The starting design is a helical minibinder of 74 residues that lays its second and third helices against a bacterial response regulator.

Target sequence: MKKLVLVVEDYEDTRTFLKFMIEKFGYSVIEASGPYEAIDKAAEFLPDLILMDIGMPLLDGLSVTQLIKDKNTLRPTPVIAVTAFSDIKAEALKAGCSDVLYKPVNPDRLKEVLDQYLGVATAEN

Starting design: SEEEAREARRELERLLDELAEVNPEASAEFREFAAVQLGRARDRSIRMRLDLLDQMIGLVRIQIPRSRAAAAAQ

Folding the sequences together gives this model.
């Protein structure tokens, strides 16, 4: 069974590109375009990792991350912040994010982060 | 610059040709996706268009060795 990634991004073009890359890396994707949808889908589908765009409105994604991490079933789920802004890493980690990716998202970095947090395939060999 | 964008588009075409040698279906899929994304971005800044081209180049570069490994395993 493929690992499931929830992509939270309100801008359709960015969300579509992230989905395409993640699917080509061998993971399944569900999408959310805003904070309410993200919380609902995280609780319903229990993704193995969440990519959370925090660059717009800046604190909205970090607040959503804290709400997600308050749920017992989602507390261990890695949340990776995606942002256009430098100097946000300390705030993202305080909110419960595991790591930060900077826009424009580099495919090598995205793959590396996803494999790090989801990469049980090498252990199964 | 527009010169950088033209160079990036040529590099993307070269990589898509390389991917097609081992996986023509994947190359066609990536070409179609790139065409849609670049078409949507035509009114965007040159920096944004360059970033998109760089992202596509990076993704195809990742896919070429994966496609070669898959072909070799068959």
């Amino acid at each position: 069974m493929k690992k499931l990634v929830l992509v939270v991004e309100d801008y359709e073009d960015t969300r579509t590109f992230l989905k395409f890359m993640i699917e080509k890396f061998g993971y399944s994707v569900i999408e959310a375009s805003g904070p309410y949808e993200a919380i609902d889908k995280a609780a319903e589908f229990l993704p193995d990792l969440i990519l959370m765009d925090i660059g717009m409105p800046l604190l909205d994604g970090l607040s959503v991350t804290q709400l997600i991490k308050d749920k017992n079933t989602l507390r261990p789920t890695p949340v990776i912040a995606v942002t256009a802004f430098s100097d946000i890493k300390a705030e993202a980690l305080k909110a419960g994010c595991s790591d930060v990716l900077y826009k424009p998202v580099n495919p090598d970095r995205l793959k590396e982060v996803l494999d790090q947090y989801l990469g049980v395939a090498t252990a199964e060999n | 610059s527009e010169e950088e964008a033209r160079e990036a588009r040529r590099e993307l075409e070269r990589l898509l040709d390389e991917l097609a040698e081992v996986n023509p279906e994947a190359s066609a899929e990536f070409r179609e996706f790139a065409a849609v994304q670049l078409g949507r971005a035509r009114d965007r800044s040159i920096r944004m268009r360059l970033d998109l081209l760089d992202q596509m180049i990076g993704l195809v570069r990742i896919q070429i060795p994966r496609s070669r490994a898959a072909a070799a395993a068959q």

All structures here are modelled, and every effect on binding comes from a calculation rather than an experiment.

The binder's Phe30 and Phe33 on helix 2, and Leu52, Met56, Leu59 and Ile62 on helix 3, cover a largely hydrophobic patch formed by the target's Phe17, Phe20, Met21, Phe25 and Pro107. Salt bridges flank it, joining binder Glu29 to target Lys24, and binder Arg40 and Arg44 to target Asp13. Each step below alters the best design so far, initially this one.

Step 1. What does E29R/Q37L/R44F do to the starting design?

Prediction: Binding weakens greatly, and the model finds no reliable placement for the binder. Arginine at 29 puts a positive charge where glutamate paired with the target's Lys24, while phenylalanine in the loop at 44 cannot keep the salt bridge to target Asp13. Either could outweigh whatever leucine offers at 37.

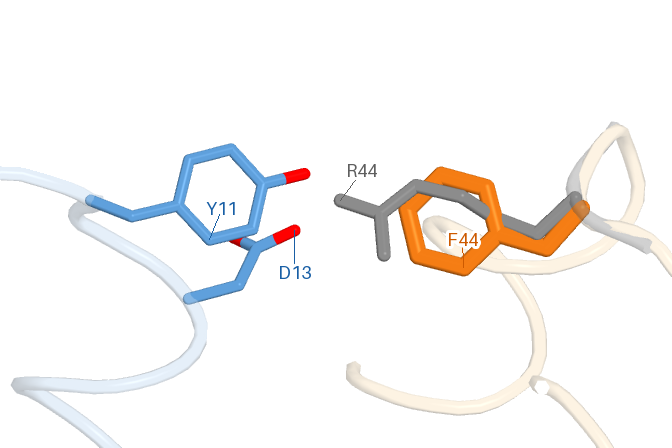
R44F overlaid on the earlier pose near target Tyr11 and Asp13, with the old side chain gray, the new one orange and target residues blue. The close-ups each come from a single predicted structure, whose polar contacts are dashed; the text counts only contacts that most of the models share.

Step 2. How does E29M/F30M/R40F fare?

Prediction: The effect is strongly negative, leaving the pose uncertain. These helix 2 changes remove salt bridges to the target's Lys24 and Asp13, along with the ring that lay against target Phe20. Nonpolar side chains are probably poor substitutes opposite charged partners, though no single change is isolated.

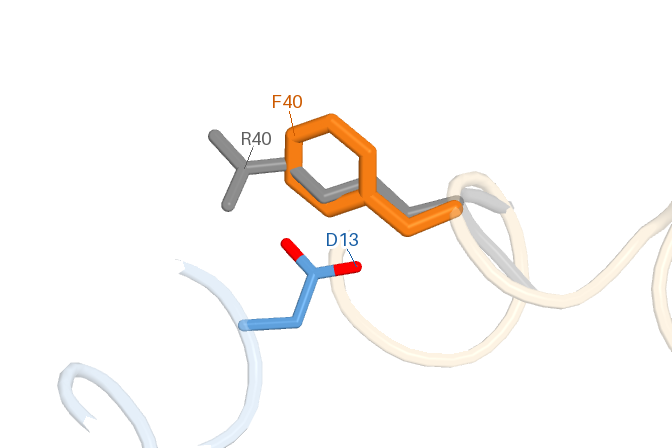
R40F overlaid on the earlier pose, with target Asp13.

Step 3. What follows from F33K/R40H/I62Y?

Prediction: The variant is far less likely to bind, by the model, and has no dependable pose. Lysine brings a charge to where binder Phe33 covered the target's Thr16, Phe17 and Phe20. Histidine, short and mostly neutral, is a doubtful partner for target Asp13, and tyrosine may crowd the space beside target Phe25 and Pro107.

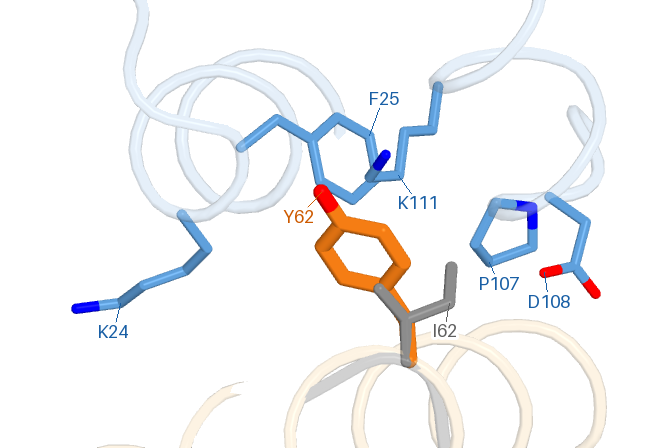
I62Y overlaid on the earlier pose, among target Lys24, Phe25, Pro107, Asp108 and Lys111.

Step 4. And Q37Y/L59A/I62S?

Prediction: Binding is expected to weaken sharply, with no convincing complex. Binder Leu59 reached the target's Phe20, Met21, Phe25 and Pro107, and Ile62 shared the latter pair. Shrinking both plausibly leaves a hollow under helix 3 that a tyrosine on helix 2 cannot make up for.

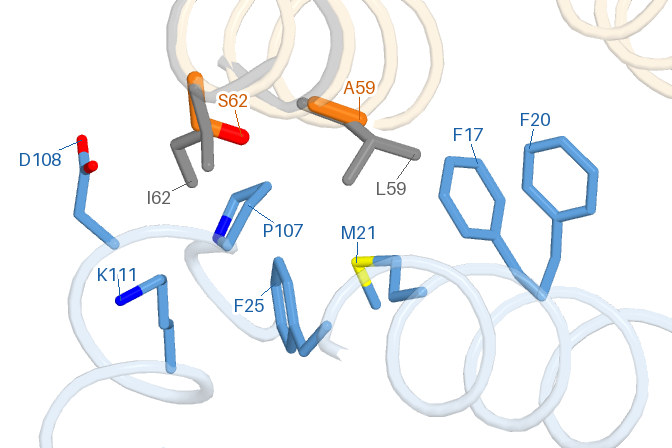
L59A/I62S overlaid on the earlier pose, facing target residues including Phe20, Met21, Phe25 and Pro107.

Step 5. What is the effect of P65K alone?

Prediction: It is negative. Neither proline nor lysine at this helix 3 position touches the target consistently. Far away, binder Arg44 stops packing on target Tyr11, but the contacts give no clear explanation for the decline.

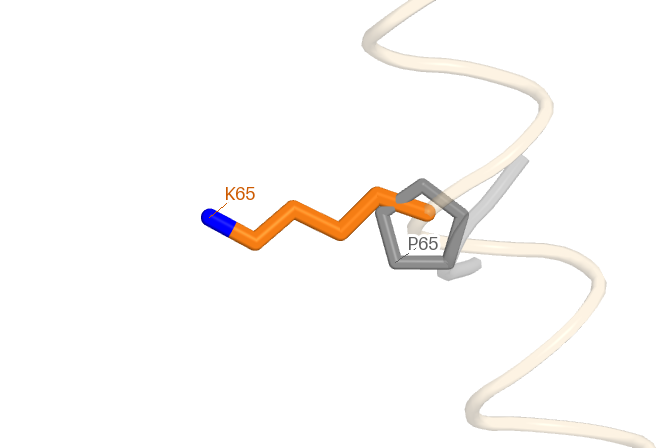
P65K, with no target residue near enough to draw.

Step 6. How does the model judge F30R?

Prediction: This one change is predicted to weaken binding severely, and the binder no longer settles into a trustworthy pose. Phenylalanine lay against the target's Phe20 and Lys24. Arginine gives up the hydrophobic ring and brings a positive charge near that lysine, both likely costs.

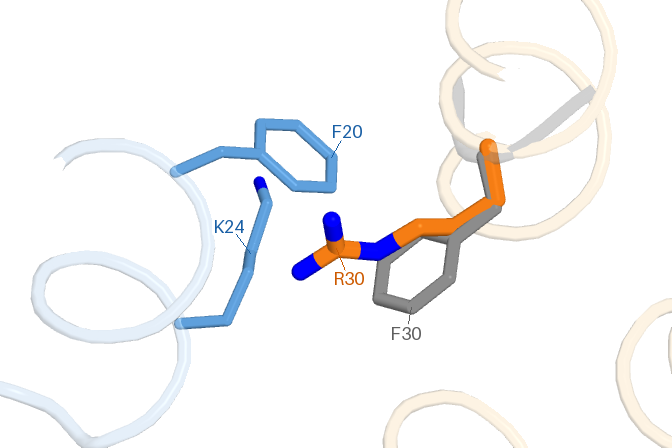
F30R overlaid on the earlier pose, beside target Phe20 and Lys24.

Step 7. Where does Q37T/R44K/L59I lead?

Prediction: To a large negative effect and an unresolved binding mode. Lysine keeps the charge at 44 but may not reproduce arginine's bonds to the target's Tyr11 and Asp13. Threonine and isoleucine branch close to the backbone, which suits helices less well, and isoleucine may fit differently against target Met21 and Phe25. The blame cannot be divided.

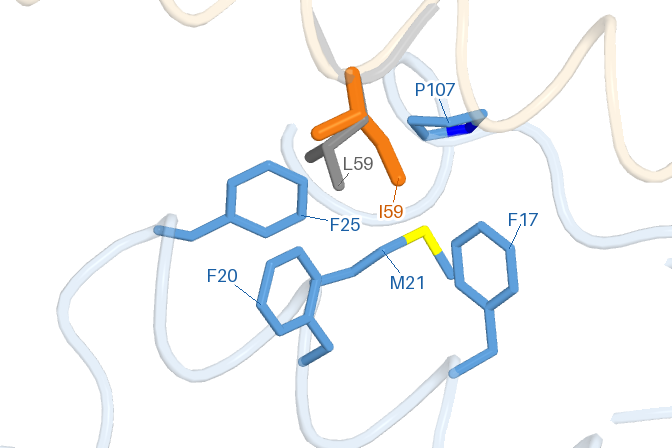
L59I overlaid on the earlier pose, with target Phe17, Phe20, Met21, Phe25 and Pro107.

Step 8. What happens with F33V?

Prediction: The model makes binding much less likely. Valine still meets the target's Phe17 and Phe20 but no longer reaches Thr16, and binder Arg66 loses its hydrogen bond to the backbone of target Lys24. Being hydrophobic is apparently not enough here: the site seems to need the breadth of the ring.

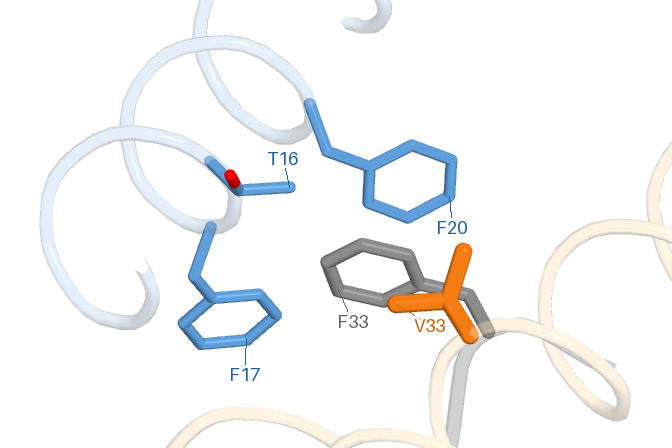
F33V against target Thr16, Phe17 and Phe20.

Step 9. What about F33V/R44F/L52Y?

Prediction: The effect is again heavily negative, and now the pose is in doubt too. Valine at 33 is costly by itself. The other changes remove a salt bridge to target Asp13 and put a bulkier, more polar group where binder Leu52 touched target Phe17, but their shares are unknown.

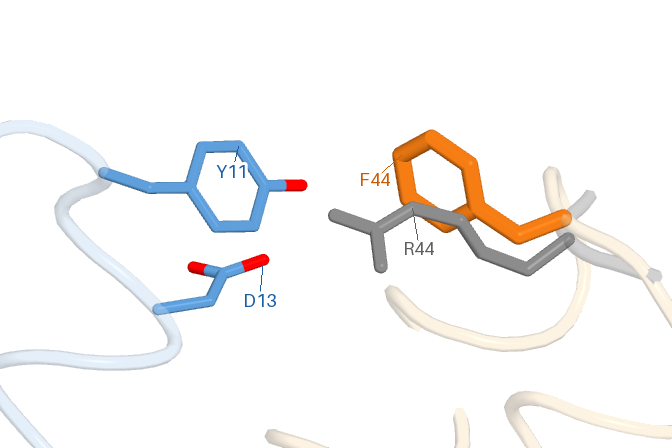
R44F overlaid on the earlier pose, next to target Tyr11 and Asp13.

Step 10. How does F33Y/R44Y/L52Q compare with the best design so far?

Prediction: It is far less likely to bind, and the model cannot place it with confidence. Tyrosine at 33 and glutamine at 52 both bring polar groups toward the target's Phe17, where they may be buried without partners. Tyrosine at 44 also forfeits the charge pairing with target Asp13.

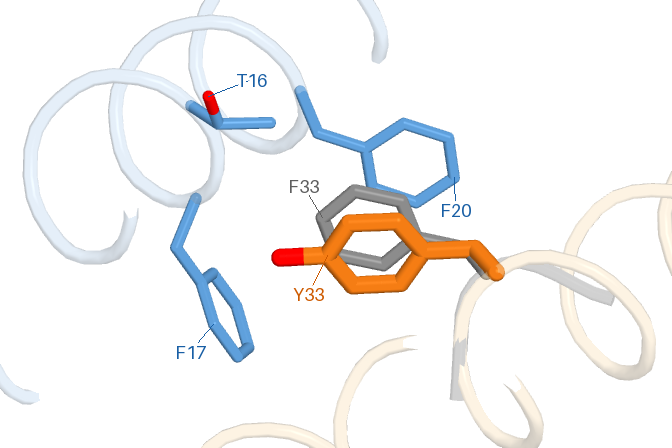
F33Y overlaid on the earlier pose, with target Thr16, Phe17 and Phe20.

Step 11. What comes of R44D/I62L/Q63V?

Prediction: A steep drop in computed binding. Aspartate at 44 loses arginine's hold on the target's Tyr11 and Asp13, and may be repelled by the latter. Leucine at 62 retains target Phe25, Pro107 and Asp108 but misses Lys111, while valine at 63, like glutamine, only grazes target Lys24. The charge reversal is a plausible but unproven culprit.

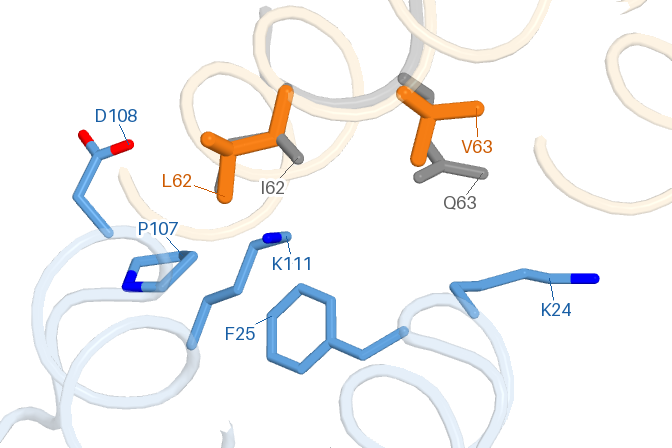
I62L/Q63V near target Lys24, Phe25, Pro107, Asp108 and Lys111.

Step 12. What does Q37M do on its own?

Prediction: It is predicted to strengthen binding greatly. Glutamine at this helix 2 position only brushed the target's Asp13, Thr16 and Phe17, whereas methionine packs against them. A flexible nonpolar chain of similar length probably fills this edge of the patch better than an amide does. Binder Arg44 again stops packing on target Tyr11, so that loss is unlikely to explain step 5 by itself. Q37M is carried forward.

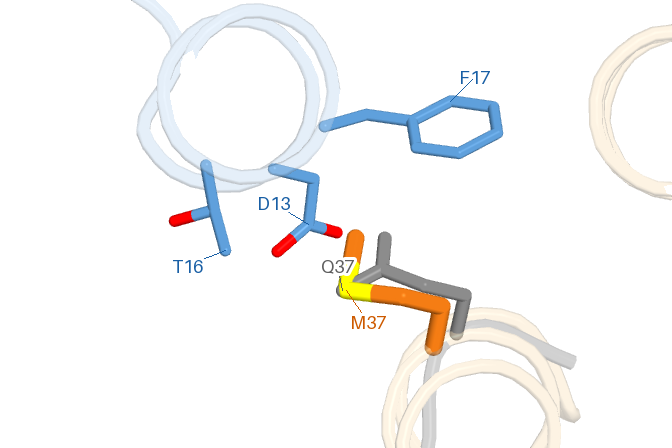
Q37M with target Asp13, Thr16 and Phe17.

Step 13. With Met37 in the binder, what is the effect of R47Q?

Prediction: Computed binding is essentially unchanged. Neither side chain at this helix 3 position makes lasting contact with the target, which fits the result. The change is not kept.

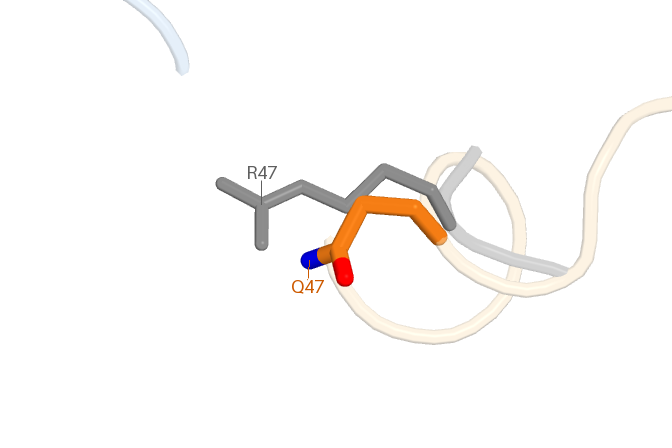
R47Q, with no target residue close enough to show.

Step 14. How does A26L/L59F/Q63M turn out?

Prediction: The effect is positive. Leucine at 26 on helix 2 reaches the target's Phe20 and Lys24, which alanine did not. Phenylalanine at 59 keeps all of leucine's partners and adds target Lys24, and methionine at 63 gains packing on target Lys24 and Phe25. Together they seem to enclose the aromatic patch and the lysine's hydrocarbon stem, though none can be credited separately.

Elsewhere in the binder, Phe30 trades target Lys24 for Phe17, Met37 loses target Thr16, and Arg66 gains a hydrogen bond to the backbone of target Phe25. All three changes join Q37M in the best design so far.

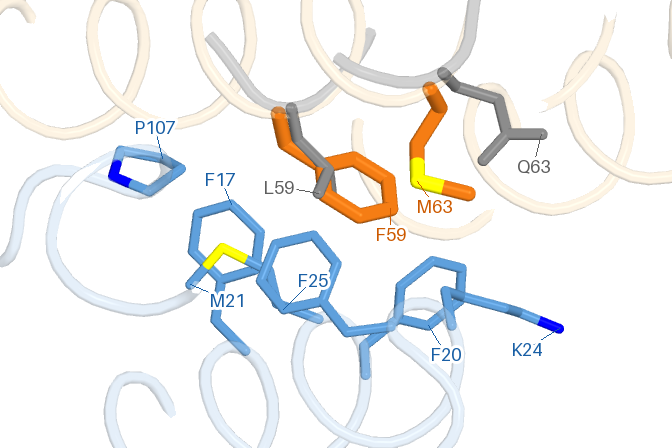
L59F/Q63M against target Phe17, Phe20, Met21, Lys24, Phe25 and Pro107.

Step 15. What does F30I/I62T/M63K do to that design?

Prediction: It is expected to weaken binding substantially. Isoleucine at 30 loses the target's Phe17, threonine at 62 loses Phe25 and Lys111, and lysine at 63 leaves Phe25 and scarcely meets the like-charged Lys24. Binder Leu26 also slips off target Phe20, and binder Arg66 loses its bond to the target's Phe25 backbone. Uncovering Phe25 may account for much of the damage.

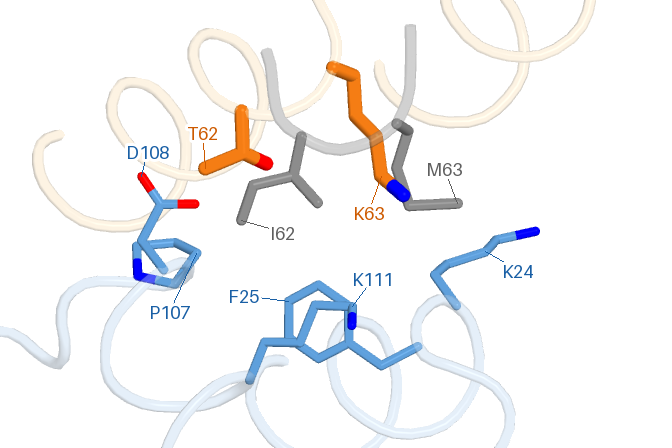
I62T/M63K near target Lys24, Phe25, Pro107, Asp108 and Lys111.

Step 16. What is expected of A5V/S27G/R47Q?

Prediction: The effect is about neutral. These positions, one on each binder helix, have no steady contact with the target before or after. The changes are not retained.

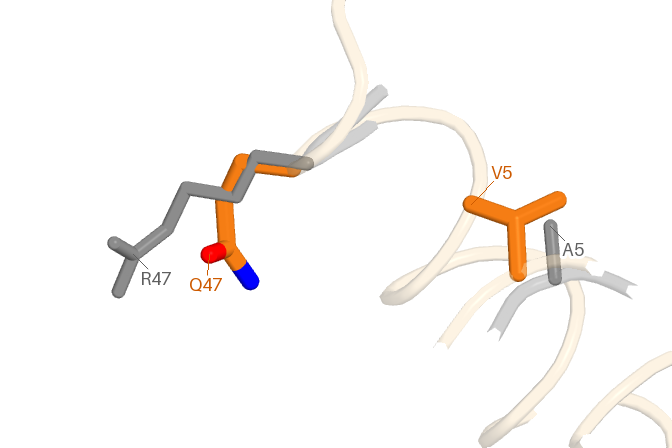
A5V/R47Q, with no target residue within drawing range.

Step 17. What results from F30I/L52F/P65K?

Prediction: The variant is about as likely to bind as the best design so far, and does not replace it. Isoleucine at 30 keeps target Phe20 but loses Phe17, which phenylalanine at 52 touches just as leucine did. Lysine at 65 stays clear of the target. Binder Leu26 loses target Phe20 and binder Met63 loses target Lys24, at no evident net cost. This points to positions 62 and 63 as the main trouble in step 15, although the changes here could be offsetting one another.

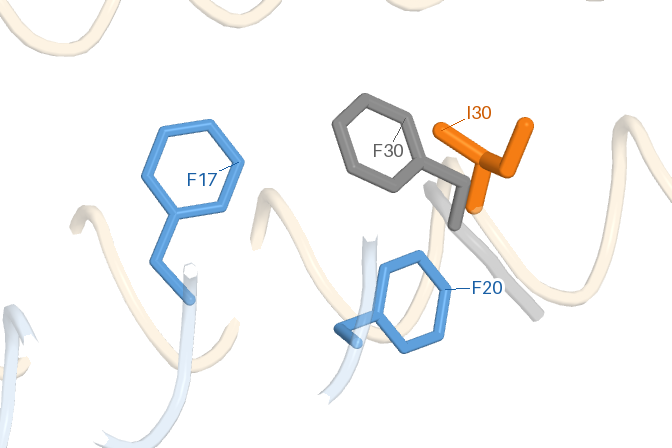
F30I beside target Phe17 and Phe20.

The best design overall is the one from step 14, carrying A26L/Q37M/L59F/Q63M. Its interface is modelled with confidence, and it is predicted to bind far better than the start.

Final design: SEEEAREARRELERLLDELAEVNPELSAEFREFAAVMLGRARDRSIRMRLDLLDQMIGFVRIMIPRSRAAAAAQ

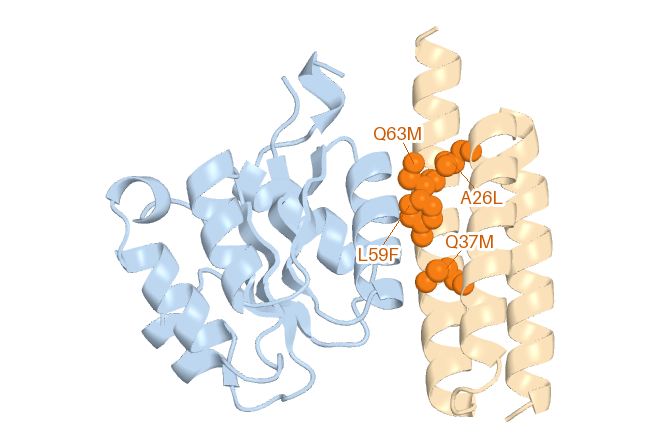
The final complex, with the target pale blue, the binder pale orange and side chains that differ from the start as orange spheres.

The predictions favor a binder that covers the target's Phe17, Phe20, Met21, Phe25 and Pro107 with well-fitted hydrophobic side chains. On binder helix 2, that means phenylalanine at 33, a sizeable nonpolar residue at 30 and methionine at 37, the clearest single gain. On helix 3, it means nonpolar residues at 52 and 56 against target Phe17, and isoleucine at 62 against target Phe25 and Pro107. Leu26, Phe59 and Met63 in the binder are favored as a group, extending the packing over target Lys24.

At the rim, the favored design keeps binder Glu29 opposite target Lys24 and binder Arg40 opposite target Asp13, with binder Gln55 and Arg66 hydrogen bonding to the target's backbone. Binder Arg44 is not a steady contact in the final model, yet every variant replacing it fares poorly, always alongside other changes, so keeping it is the cautious choice. The predictions argue against a small side chain at 33, arginine at 30 and, less directly, small or polar residues at 59, 62 and 63. Changes at positions that do not touch the target bring no predicted gain.